The target is an N-acetylmuramoyl-L-alanine amidase from Lysinibacillus, a type of enzyme that cleaves bacterial cell wall peptidoglycan. The binder is a helical minibinder of 91 residues. All structures and binding effects here are computed, and none is measured.

Target sequence, possibly one domain of the protein: MAFKMKYSIGTDYLPKGTSRRSGIKVNKVHFIVLHDVGNDGYNKTTEHRNGTTARGNINYYKNSPNEFASAHTFIDDKEILECIPVITGTPEKAWHVLYNKTVDNQIYGVDANDAAIGVELCYYPEDKARSIKAYQKYIWYCAYLAFYFGLDPLKCFSGHEKLDPGRKADPSNGLKWINKTTEQCIKDIIAEYNECTGKSDSIAQSSPQTAPSSEVIGIATVKVASLNVRTEARFNAPIVKTIRKGQAYKVFEKKNGLYRIGQSQWCSAGEAFVTFKSISHIGVIEILVDSLNVRNAPDFHAPILKTVSKNTELKVFKKENGMYNLGGNHWCSAGEKYVKFIRA

Starting binder: MTKEEIDDAIMKAMLKLGQAMQDVLAGKEPPEEAQKELKNFKKALKLNPKAYKIYEPVIDKYVDKDLTKEDVAELYKELFKSVKKALKANQ

This is the structural model for those sequences.
Amino acid sequence: MAFKMKYSIGTDYLPKGTSRRSGIKVNKVHFIVLHDVGNDGYNKTTEHRNGTTARGNINYYKNSPNEFASAHTFIDDKEILECIPVITGTPEKAWHVLYNKTVDNQIYGVDANDAAIGVELCYYPEDKARSIKAYQKYIWYCAYLAFYFGLDPLKCFSGHEKLDPGRKADPSNGLKWINKTTEQCIKDIIAEYNECTGKSDSIAQSSPQTAPSSEVIGIATVKVASLNVRTEARFNAPIVKTIRKGQAYKVFEKKNGLYRIGQSQWCSAGEAFVTFKSISHIGVIEILVDSLNVRNAPDFHAPILKTVSKNTELKVFKKENGMYNLGGNHWCSAGEKYVKFIRA
Amino acid sequence: MTKEEIDDAIMKAMLKLGQAMQDVLAGKEPPEEAQKELKNFKKALKLNPKAYKIYEPVIDKYVDKDLTKEDVAELYKELFKSVKKALKANQ
Repeated sequence: MAFKMKYSIGTDYLPKGTSRRSGIKVNKVHFIVLHDVGNDGYNKTTEHRNGTTARGNINYYKNSPNEFASAHTFIDDKEILECIPVITGTPEKAWHVLYNKTVDNQIYGVDANDAAIGVELCYYPEDKARSIKAYQKYIWYCAYLAFYFGLDPLKCFSGHEKLDPGRKADPSNGLKWINKTTEQCIKDIIAEYNECTGKSDSIAQSSPQTAPSSEVIGIATVKVASLNVRTEARFNAPIVKTIRKGQAYKVFEKKNGLYRIGQSQWCSAGEAFVTFKSISHIGVIEILVDSLNVRNAPDFHAPILKTVSKNTELKVFKKENGMYNLGGNHWCSAGEKYVKFIRA
Repeated sequence: MTKEEIDDAIMKAMLKLGQAMQDVLAGKEPPEEAQKELKNFKKALKLNPKAYKIYEPVIDKYVDKDLTKEDVAELYKELFKSVKKALKANQ
């Protein structure tokens, strides 16, 4: 299933190894916490922001690196910026819900800091149109997170105010200026998810580079004469094609006893049907330049899918034609001017 | 335990201690809550002897003391300085 890519996702990473960004990885993303920046002074004790933009809030974090509070993504009317890796790199922990609160554990069985992505809405009390533009990007990005991590959009969203009641009021601080409640925001995110996943838009989707990439976890080789490939991770899902004995496919995910071998393409993971070989990464790279292109093929003229920023660490699975494979159809330069490679 | 698991445990214990100290200073909890979390932080730090060495002077000054609210305020300031020192050592 493709997702309708409405907006670019950029980076403005915090320095690694600070109180704001430890670099400790998230094992599995379980849910998404809805935050706002609180720039109208509403939550003075926990918000030290003076800026109304995504980059302004991130710069405040960069200039106060010994403070502990953090979030992954800031979203304003102009851009979506990850300051701690989520989609733009391997997900890392952020410190966005107090560990001594229990509501996150009651709902999700895990601590938000260990297992949730924190998304900050920038807002403009005097400028409703600008606030609505930020909100449109915000609901799209939150919907995309649910798609990207395979989360249930009906269950995976909570406002910070719900997880820390009596102390926190976000995202209601920002949402009130556009006449939205947190409940209405979650409904809008679900509607956005359904629009971006549930519609066939063949005219608008002629470009394959808008599809997200995921890490290759192995190779599945077909053992049977004919194997069904289905549109969803269900054995009763519609069949999109069949594949034949001896054919090998990259596997990006295993779910419900099926392997994902392409966008909306799932085949049985049963040992009677496929032989599976895990792929180990060959090393890790650290990005040395401010911005490095990630392309959809091992070709320096291939379309650019996204960029990655200085100090990002990425697993490498293959080297080909002077480029490193970062998983799936994601390739970057292997040049020593651009990346530092450490063999696994 | 892996290095990442150790770093995670230390960070989590430090965040819990920071929270307890803030609650004490705001009048929401007694100083004993901060002392409890300071002991937990010490245990976590012992998993990394280099990290423990950086924090040891501050921890040993307060960990076995019957803390006052003023002691918690000084501990907070001193730990902030130790965090800065630890961050510089990791550069």

The site on the target is mostly loops. Ile24, Phe68, Trp95, Leu98 and Tyr99 offer nonpolar surface, Ser19 and Asn66 are polar, and Lys93, Asp111 and Asp114 carry charge. The starting binder meets it with Asp8, Met11, Lys12, Met14, Leu15, Lys16 and Gln19 on helix 1, and Phe80, Val83 and Lys84 on helix 4.

Trial 1 is Lys12Val/Leu87His, and the prediction classes it as affinity-reducing relative to the start. Binder Lys12 lies against target Tyr99 and forms salt bridges with target Asp111 and Asp114, which valine cannot supply. Binder Leu87, on helix 4, only grazes target Gly17, Thr18, Ser19 and Asn66. The variant has no reliable pose, so the lost charge is only a plausible cause. The start remains the best design so far.

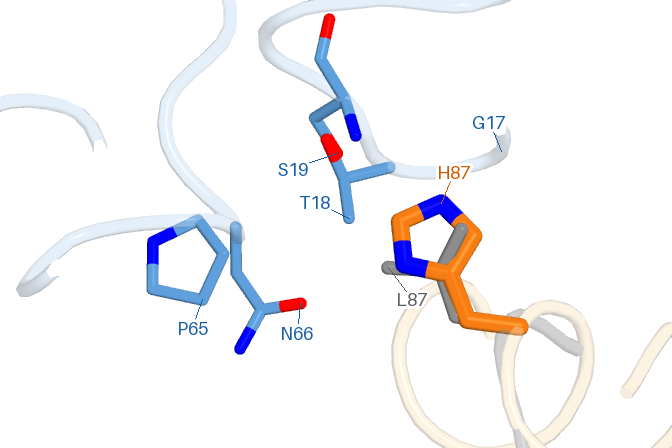
Leu87His near target Ser19 and Asn66, with the old side chain in gray, the new one in orange and target residues in blue. The close-ups each come from a single predicted structure, whose polar contacts are dashed; the text goes by what most predictions agree on, which may be fewer bonds.

In trial 2, Asp8Asn/Leu15Phe gives a predicted interface that is likely worse than that of the start. Binder Asp8 pairs with target Lys93 and touches Ile24, though it also sits near the like charge of target Asp114. Binder Leu15 fits among target Phe68, Trp95 and Tyr99. The variant cannot be placed with confidence. Asparagine gives up the salt bridge and phenylalanine may crowd the aromatic rings, so either could be responsible.

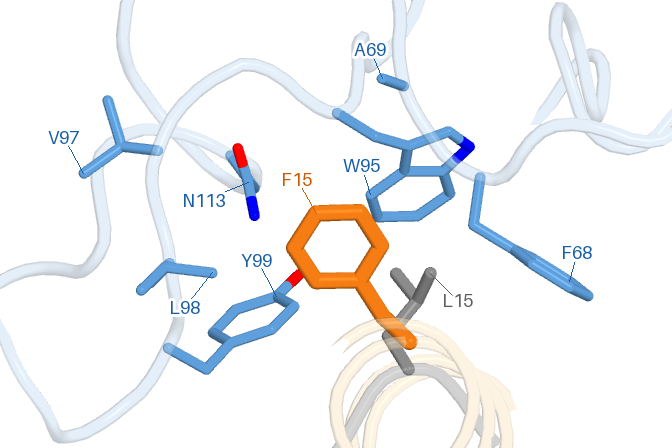
Leu15Phe among target Phe68, Trp95 and Tyr99.

In trial 3, the Val83Asn/Leu87Asn variant gains a great deal of predicted affinity. Binder Val83 rests on target Phe68, and Asn83 keeps that contact while adding a hydrogen bond to target Ser19. Where binder Leu87 hardly reaches the surface, Asn87 hydrogen bonds to target Ser19 and Asn66. Small amides, able to both donate and accept hydrogen bonds, seem to suit these polar loops, although neither change is tested alone. Both are carried forward.

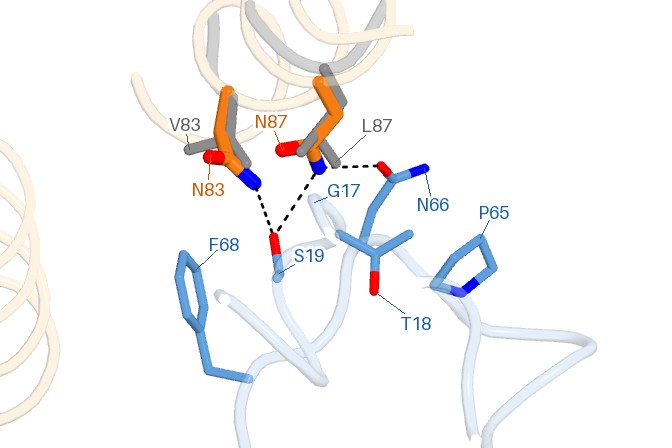
Val83Asn and Leu87Asn near target Ser19, Asn66 and Phe68, with the old binder laid onto the new pose.

Trial 4 is Lys28Ile/Asn83Met, by the model's reckoning a weaker binder than the best design so far. Binder position 28 is in a loop and has no lasting target contact with either side chain. Binder Met83 still leans on target Phe68 but lacks the hydrogen bond to Ser19, which makes it the likelier cause. The pair is dropped.

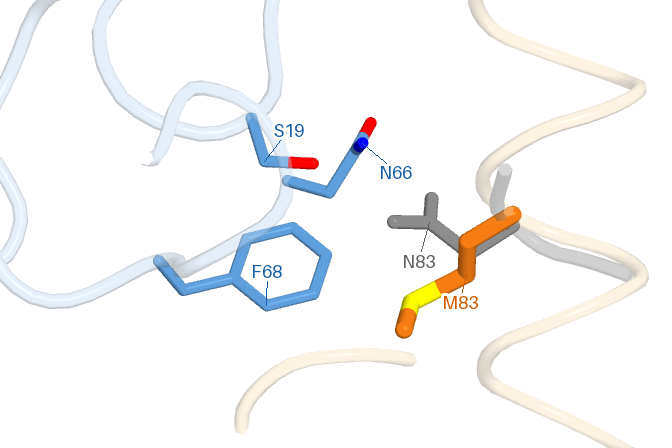
Asn83Met beside target Ser19, Asn66 and Phe68.

In trial 5, introducing Glu4Met/Ala20Val into helix 1 sharply lowers predicted affinity. Binder Glu4 accepts a hydrogen bond from the backbone of target Lys25, while binder Ala20 has no consistent partner. No dependable pose emerges for the variant. Methionine is a poor substitute for a carboxylate, and branched valine suits a helix less well than alanine, so both may contribute.

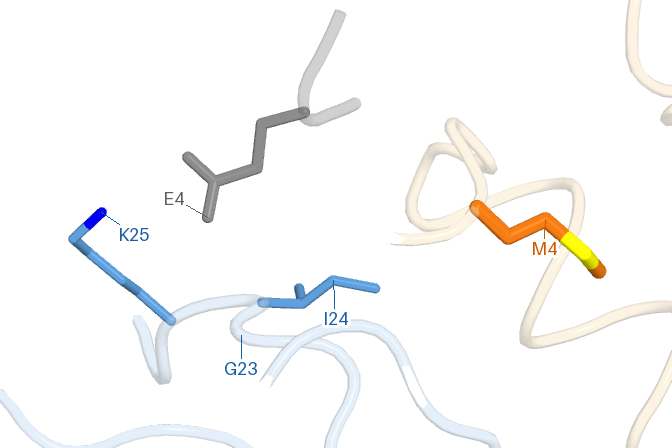
Glu4Met near target Gly23, Ile24 and Lys25, with the variant laid onto the earlier design's pose.

Trial 6 examines binding for Asp7Met/Glu29Leu, and the computed result is a large loss relative to the best design so far. Binder Asp7, on helix 1, touches target Ile24, and binder Glu29 sits in a loop without a stable contact. Methionine might seem a good neighbour for isoleucine, yet the variant's placement is uncertain. The contacts do not explain a loss this large.

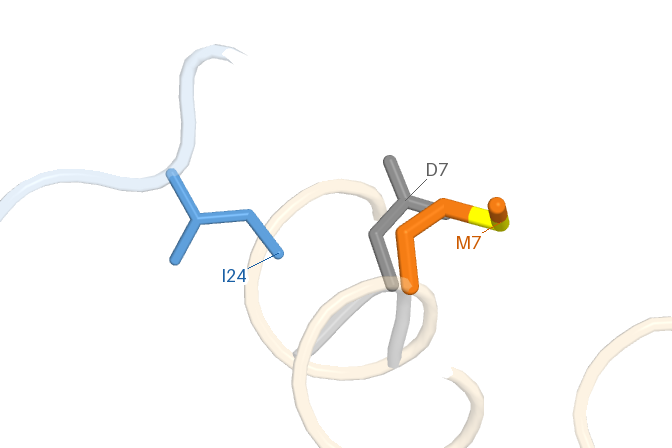
Asp7Met beside target Ile24, with the variant overlaid on the earlier design's pose.

Trial 7 is Phe80Leu alone, classed in the prediction as strongly affinity-reducing. Binder Phe80 lies against target Asn66, whereas Leu80 meets target Phe68. Elsewhere, binder Met11 leaves target Phe68, binder Asn83 loses its hydrogen bond to target Ser19, and binder Lys12 loses its salt bridge to target Asp111 and comes near the like charge of target Lys93. In this design, the smaller side chain appears to unsettle contacts on both helices, and it is not kept.

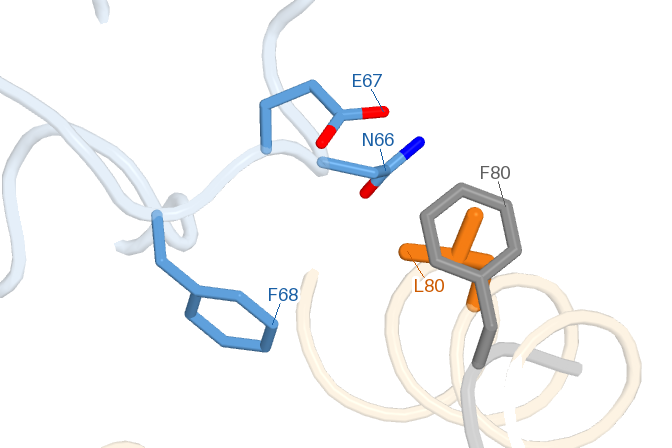
Phe80Leu beside target Asn66, Glu67 and Phe68.

In trial 8, the modelled interface for Met14Val/Gln19Tyr is likely worse than that of the best design so far. Binder position 14 touches target Phe68 before and after. Binder Gln19 contacts target Leu98 and Tyr99 and hydrogen bonds to the Tyr99 backbone, but Tyr19 retains only the Leu98 contact. Binder Asn83 gains a hydrogen bond to the backbone of target Asn66, apparently too little to offset the lost Tyr99 contacts or the shorter reach of valine.

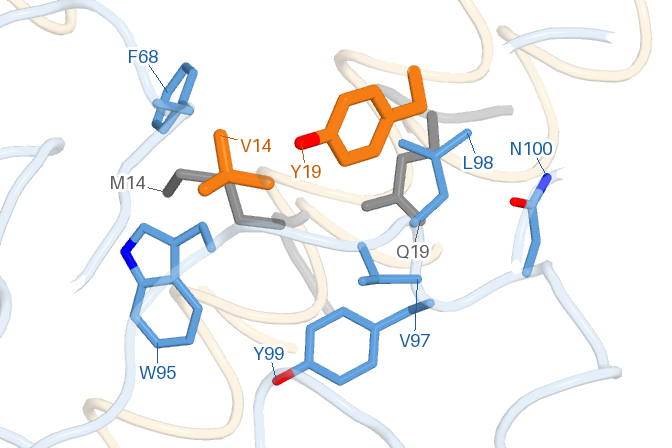
Met14Val and Gln19Tyr with target Phe68, Trp95, Leu98 and Tyr99.

In trial 9, the Asp7His/Asp23Arg variant loses much of its predicted affinity. Both positions are on helix 1, where binder Asp7 touches target Ile24 and binder Asp23 hydrogen bonds to target Asn100. The new contacts are unknown because the pose is unreliable. A long, positive arginine could disrupt that hydrogen bond and be repelled by nearby target Lys101, though the histidine may also matter.

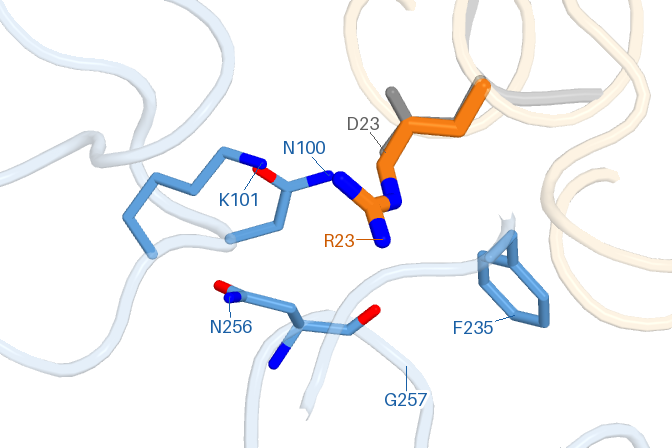
Asp23Arg near target Asn100 and Lys101, with the variant laid onto the earlier design's pose.

Trial 10 is Lys12Ala/Glu29Gln, which the model rates a far weaker binder than the best design so far. The variant finds no trustworthy position on the target. Alanine has neither the charge that pairs binder Lys12 with target Asp111 and Asp114 nor the long chain that lies on target Tyr99. Since binder Glu29 makes no persistent contact, removing the lysine is the more probable cause.

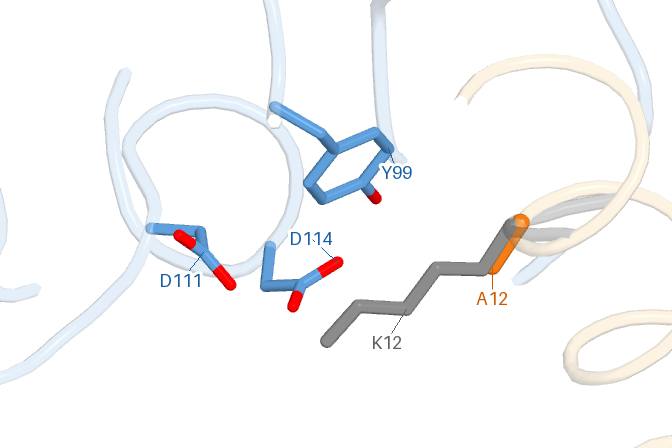
Lys12Ala with target Tyr99, Asp111 and Asp114, the variant overlaid on the earlier design's pose.

In trial 11, introducing Lys12Glu/Asn87Gln greatly lowers the expected affinity. Glutamate puts a negative charge where binder Lys12 faces target Asp111 and Asp114, probably turning attraction into repulsion. Glutamine keeps the amide of binder Asn87, but its extra carbon may misalign the hydrogen bonds to target Ser19 and Asn66. There is no firm pose against which to check either idea.

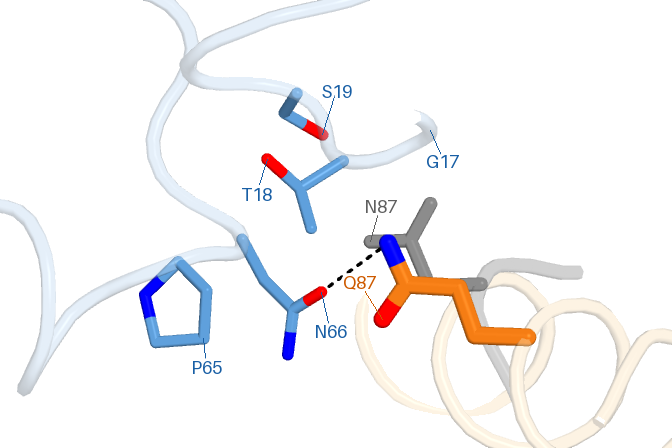
Asn87Gln near target Thr18, Ser19 and Asn66.

Trial 12 looks at binding for Glu4Asp/Asn83Asp, and the predicted result is a large loss against the best design so far. The variant's binding mode is unresolved. At binder position 4, aspartate keeps the charge but may fall short of the target Lys25 backbone. At binder position 83, it keeps the shape of asparagine but cannot donate a hydrogen bond, and brings a charge next to target Ser19 and Phe68. Either seemingly conservative change could be costly.

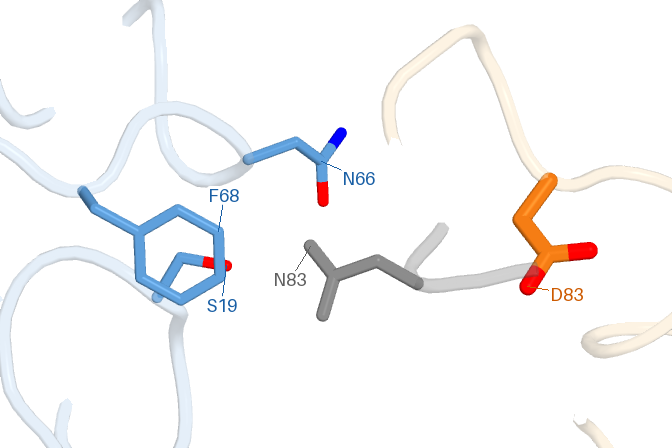
Asn83Asp beside target Ser19, Asn66 and Phe68, with the variant laid onto the earlier design's pose.

Trial 13 is Lys16Asn/Gln19Ile, and its predicted class is affinity-enhancing. Binder Lys16 simply rests on target Tyr99, whereas Asn16 touches target Leu98 and Tyr99 and hydrogen bonds to the Tyr99 backbone. Binder Ile19 gives up the Tyr99 contacts of Gln19, backbone bond included, and stays against target Leu98. The changes may be complementary, with one taking over the polar role and the other offering a nonpolar partner for leucine.

The pose also shifts. Binder Glu4 trades its bond to the target Lys25 backbone for contact with target Ile24, which binder Asp8 leaves. Binder Met11 exchanges target Phe68 for Ser19 and Ser22. Both changes are carried forward.

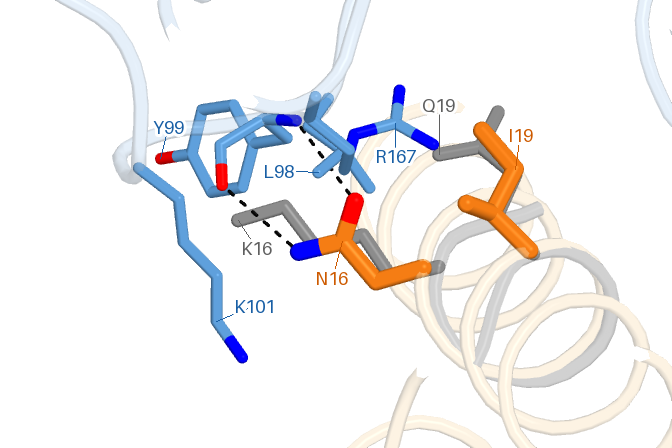
Lys16Asn and Gln19Ile near target Leu98 and Tyr99, with the old binder laid onto the new pose.

In trial 14, the computed interface for Asp8Met/Asn16Leu is likely far worse than that of the best design so far. Methionine cannot form the salt bridge between binder Asp8 and target Lys93, and the leucine side chain cannot form the hydrogen bond between binder Asn16 and the target Tyr99 backbone. No convincing pose is found. Any relief from repulsion by target Asp114 seems to be outweighed.

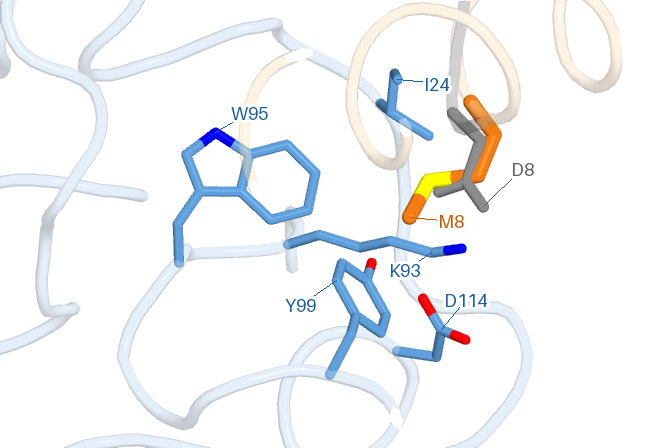
Asp8Met with target Ile24, Lys93 and Asp114.

In trial 15, the Phe80Leu variant gains predicted affinity and is carried forward. Binder Phe80 now lies against target Asn66 and Glu67, and Leu80 settles against target Glu67 and Phe68. The same change is strongly unfavorable in trial 7, but here no contacts are lost elsewhere. The two parent designs differ only by Lys16Asn/Gln19Ile, so the shifted pose plausibly lets leucine reach target Phe68 without disturbing the rest.

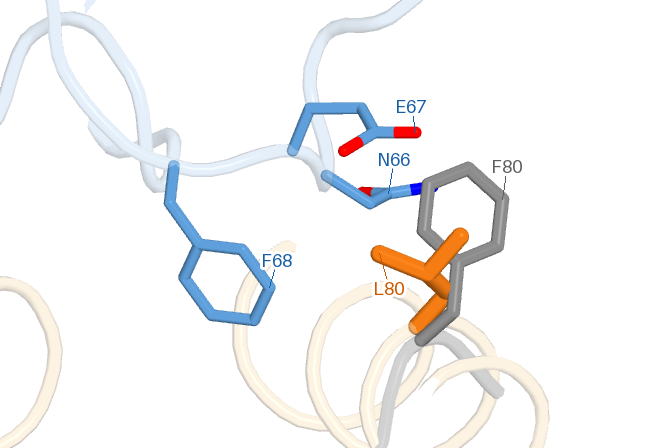
Phe80Leu with target Asn66, Glu67 and Phe68.

Trial 16 is Asp8Phe/Asn87Leu, by the model's estimate a much weaker binder than the best design so far. Binder Asp8 pairs with target Lys93, while binder Asn87 touches target Thr18 and hydrogen bonds to target Asn66 and the Ser19 backbone. The variant cannot be reliably positioned. Both replacements are nonpolar, so the loss probably reflects polar links removed from one or both helices. Neither is kept.

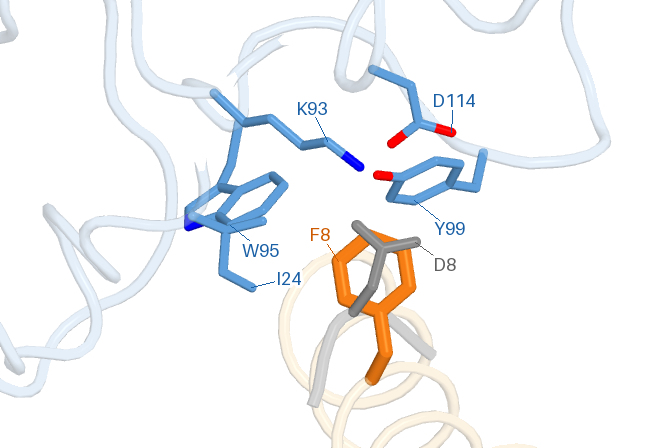
Asp8Phe near target Lys93, Trp95 and Asp114.

The best design overall is that of trial 15. It carries Lys16Asn/Gln19Ile/Phe80Leu/Val83Asn/Leu87Asn, has a confidently modelled interface, and is predicted to bind far better than the start.

Final binder: MTKEEIDDAIMKAMLNLGIAMQDVLAGKEPPEEAQKELKNFKKALKLNPKAYKIYEPVIDKYVDKDLTKEDVAELYKELLKSNKKANKANQ

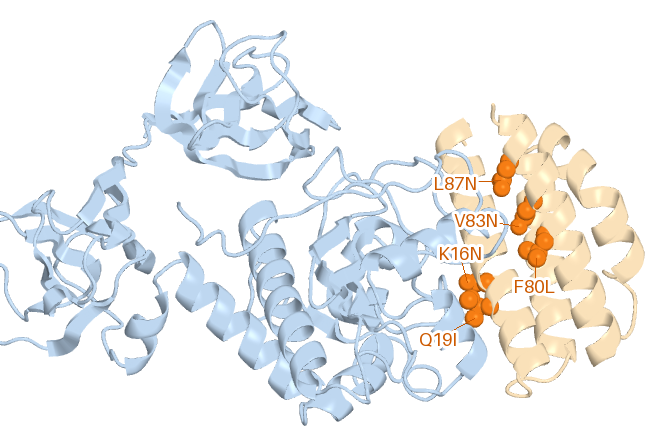
The whole final complex, with the target in pale blue, the binder in pale orange and the side chains that differ from the start as orange spheres.

The predictions favor a nonpolar centre bordered by well-placed polar groups. In the centre, binder Met11 and Leu15 cover target Trp95, binder Met14, Met21, Tyr76 and Leu80 gather around target Phe68, and binder Ile19 meets target Leu98. Leucine at binder position 80 is favored only once Asn16 and Ile19 are present, so a change rejected in one design can be worth retesting after the pose moves.

At the border, they favor short, neutral amides against the target's loops: binder Asn16 at the target Tyr99 backbone, binder Asn83 at the target Asn66 backbone, and binder Asn87 between target Ser19 and Asn66. They also favor matched charges, with binder Asp8 facing target Lys93 and binder Lys12 facing target Asp114. In the final model, binder Asp23 and Glu37 also form salt bridges with target Arg167 and Lys101, respectively.

The predictions argue against removing or reversing the charges at binder positions 8, 12 and 23, and against replacing the asparagines with nonpolar, longer or acidic side chains. Variants that alter binder Glu4 or Asp7, or put aromatic rings at positions 15 or 19, also fare worse. All these cautions come from paired changes, so the share belonging to any single position remains an inference.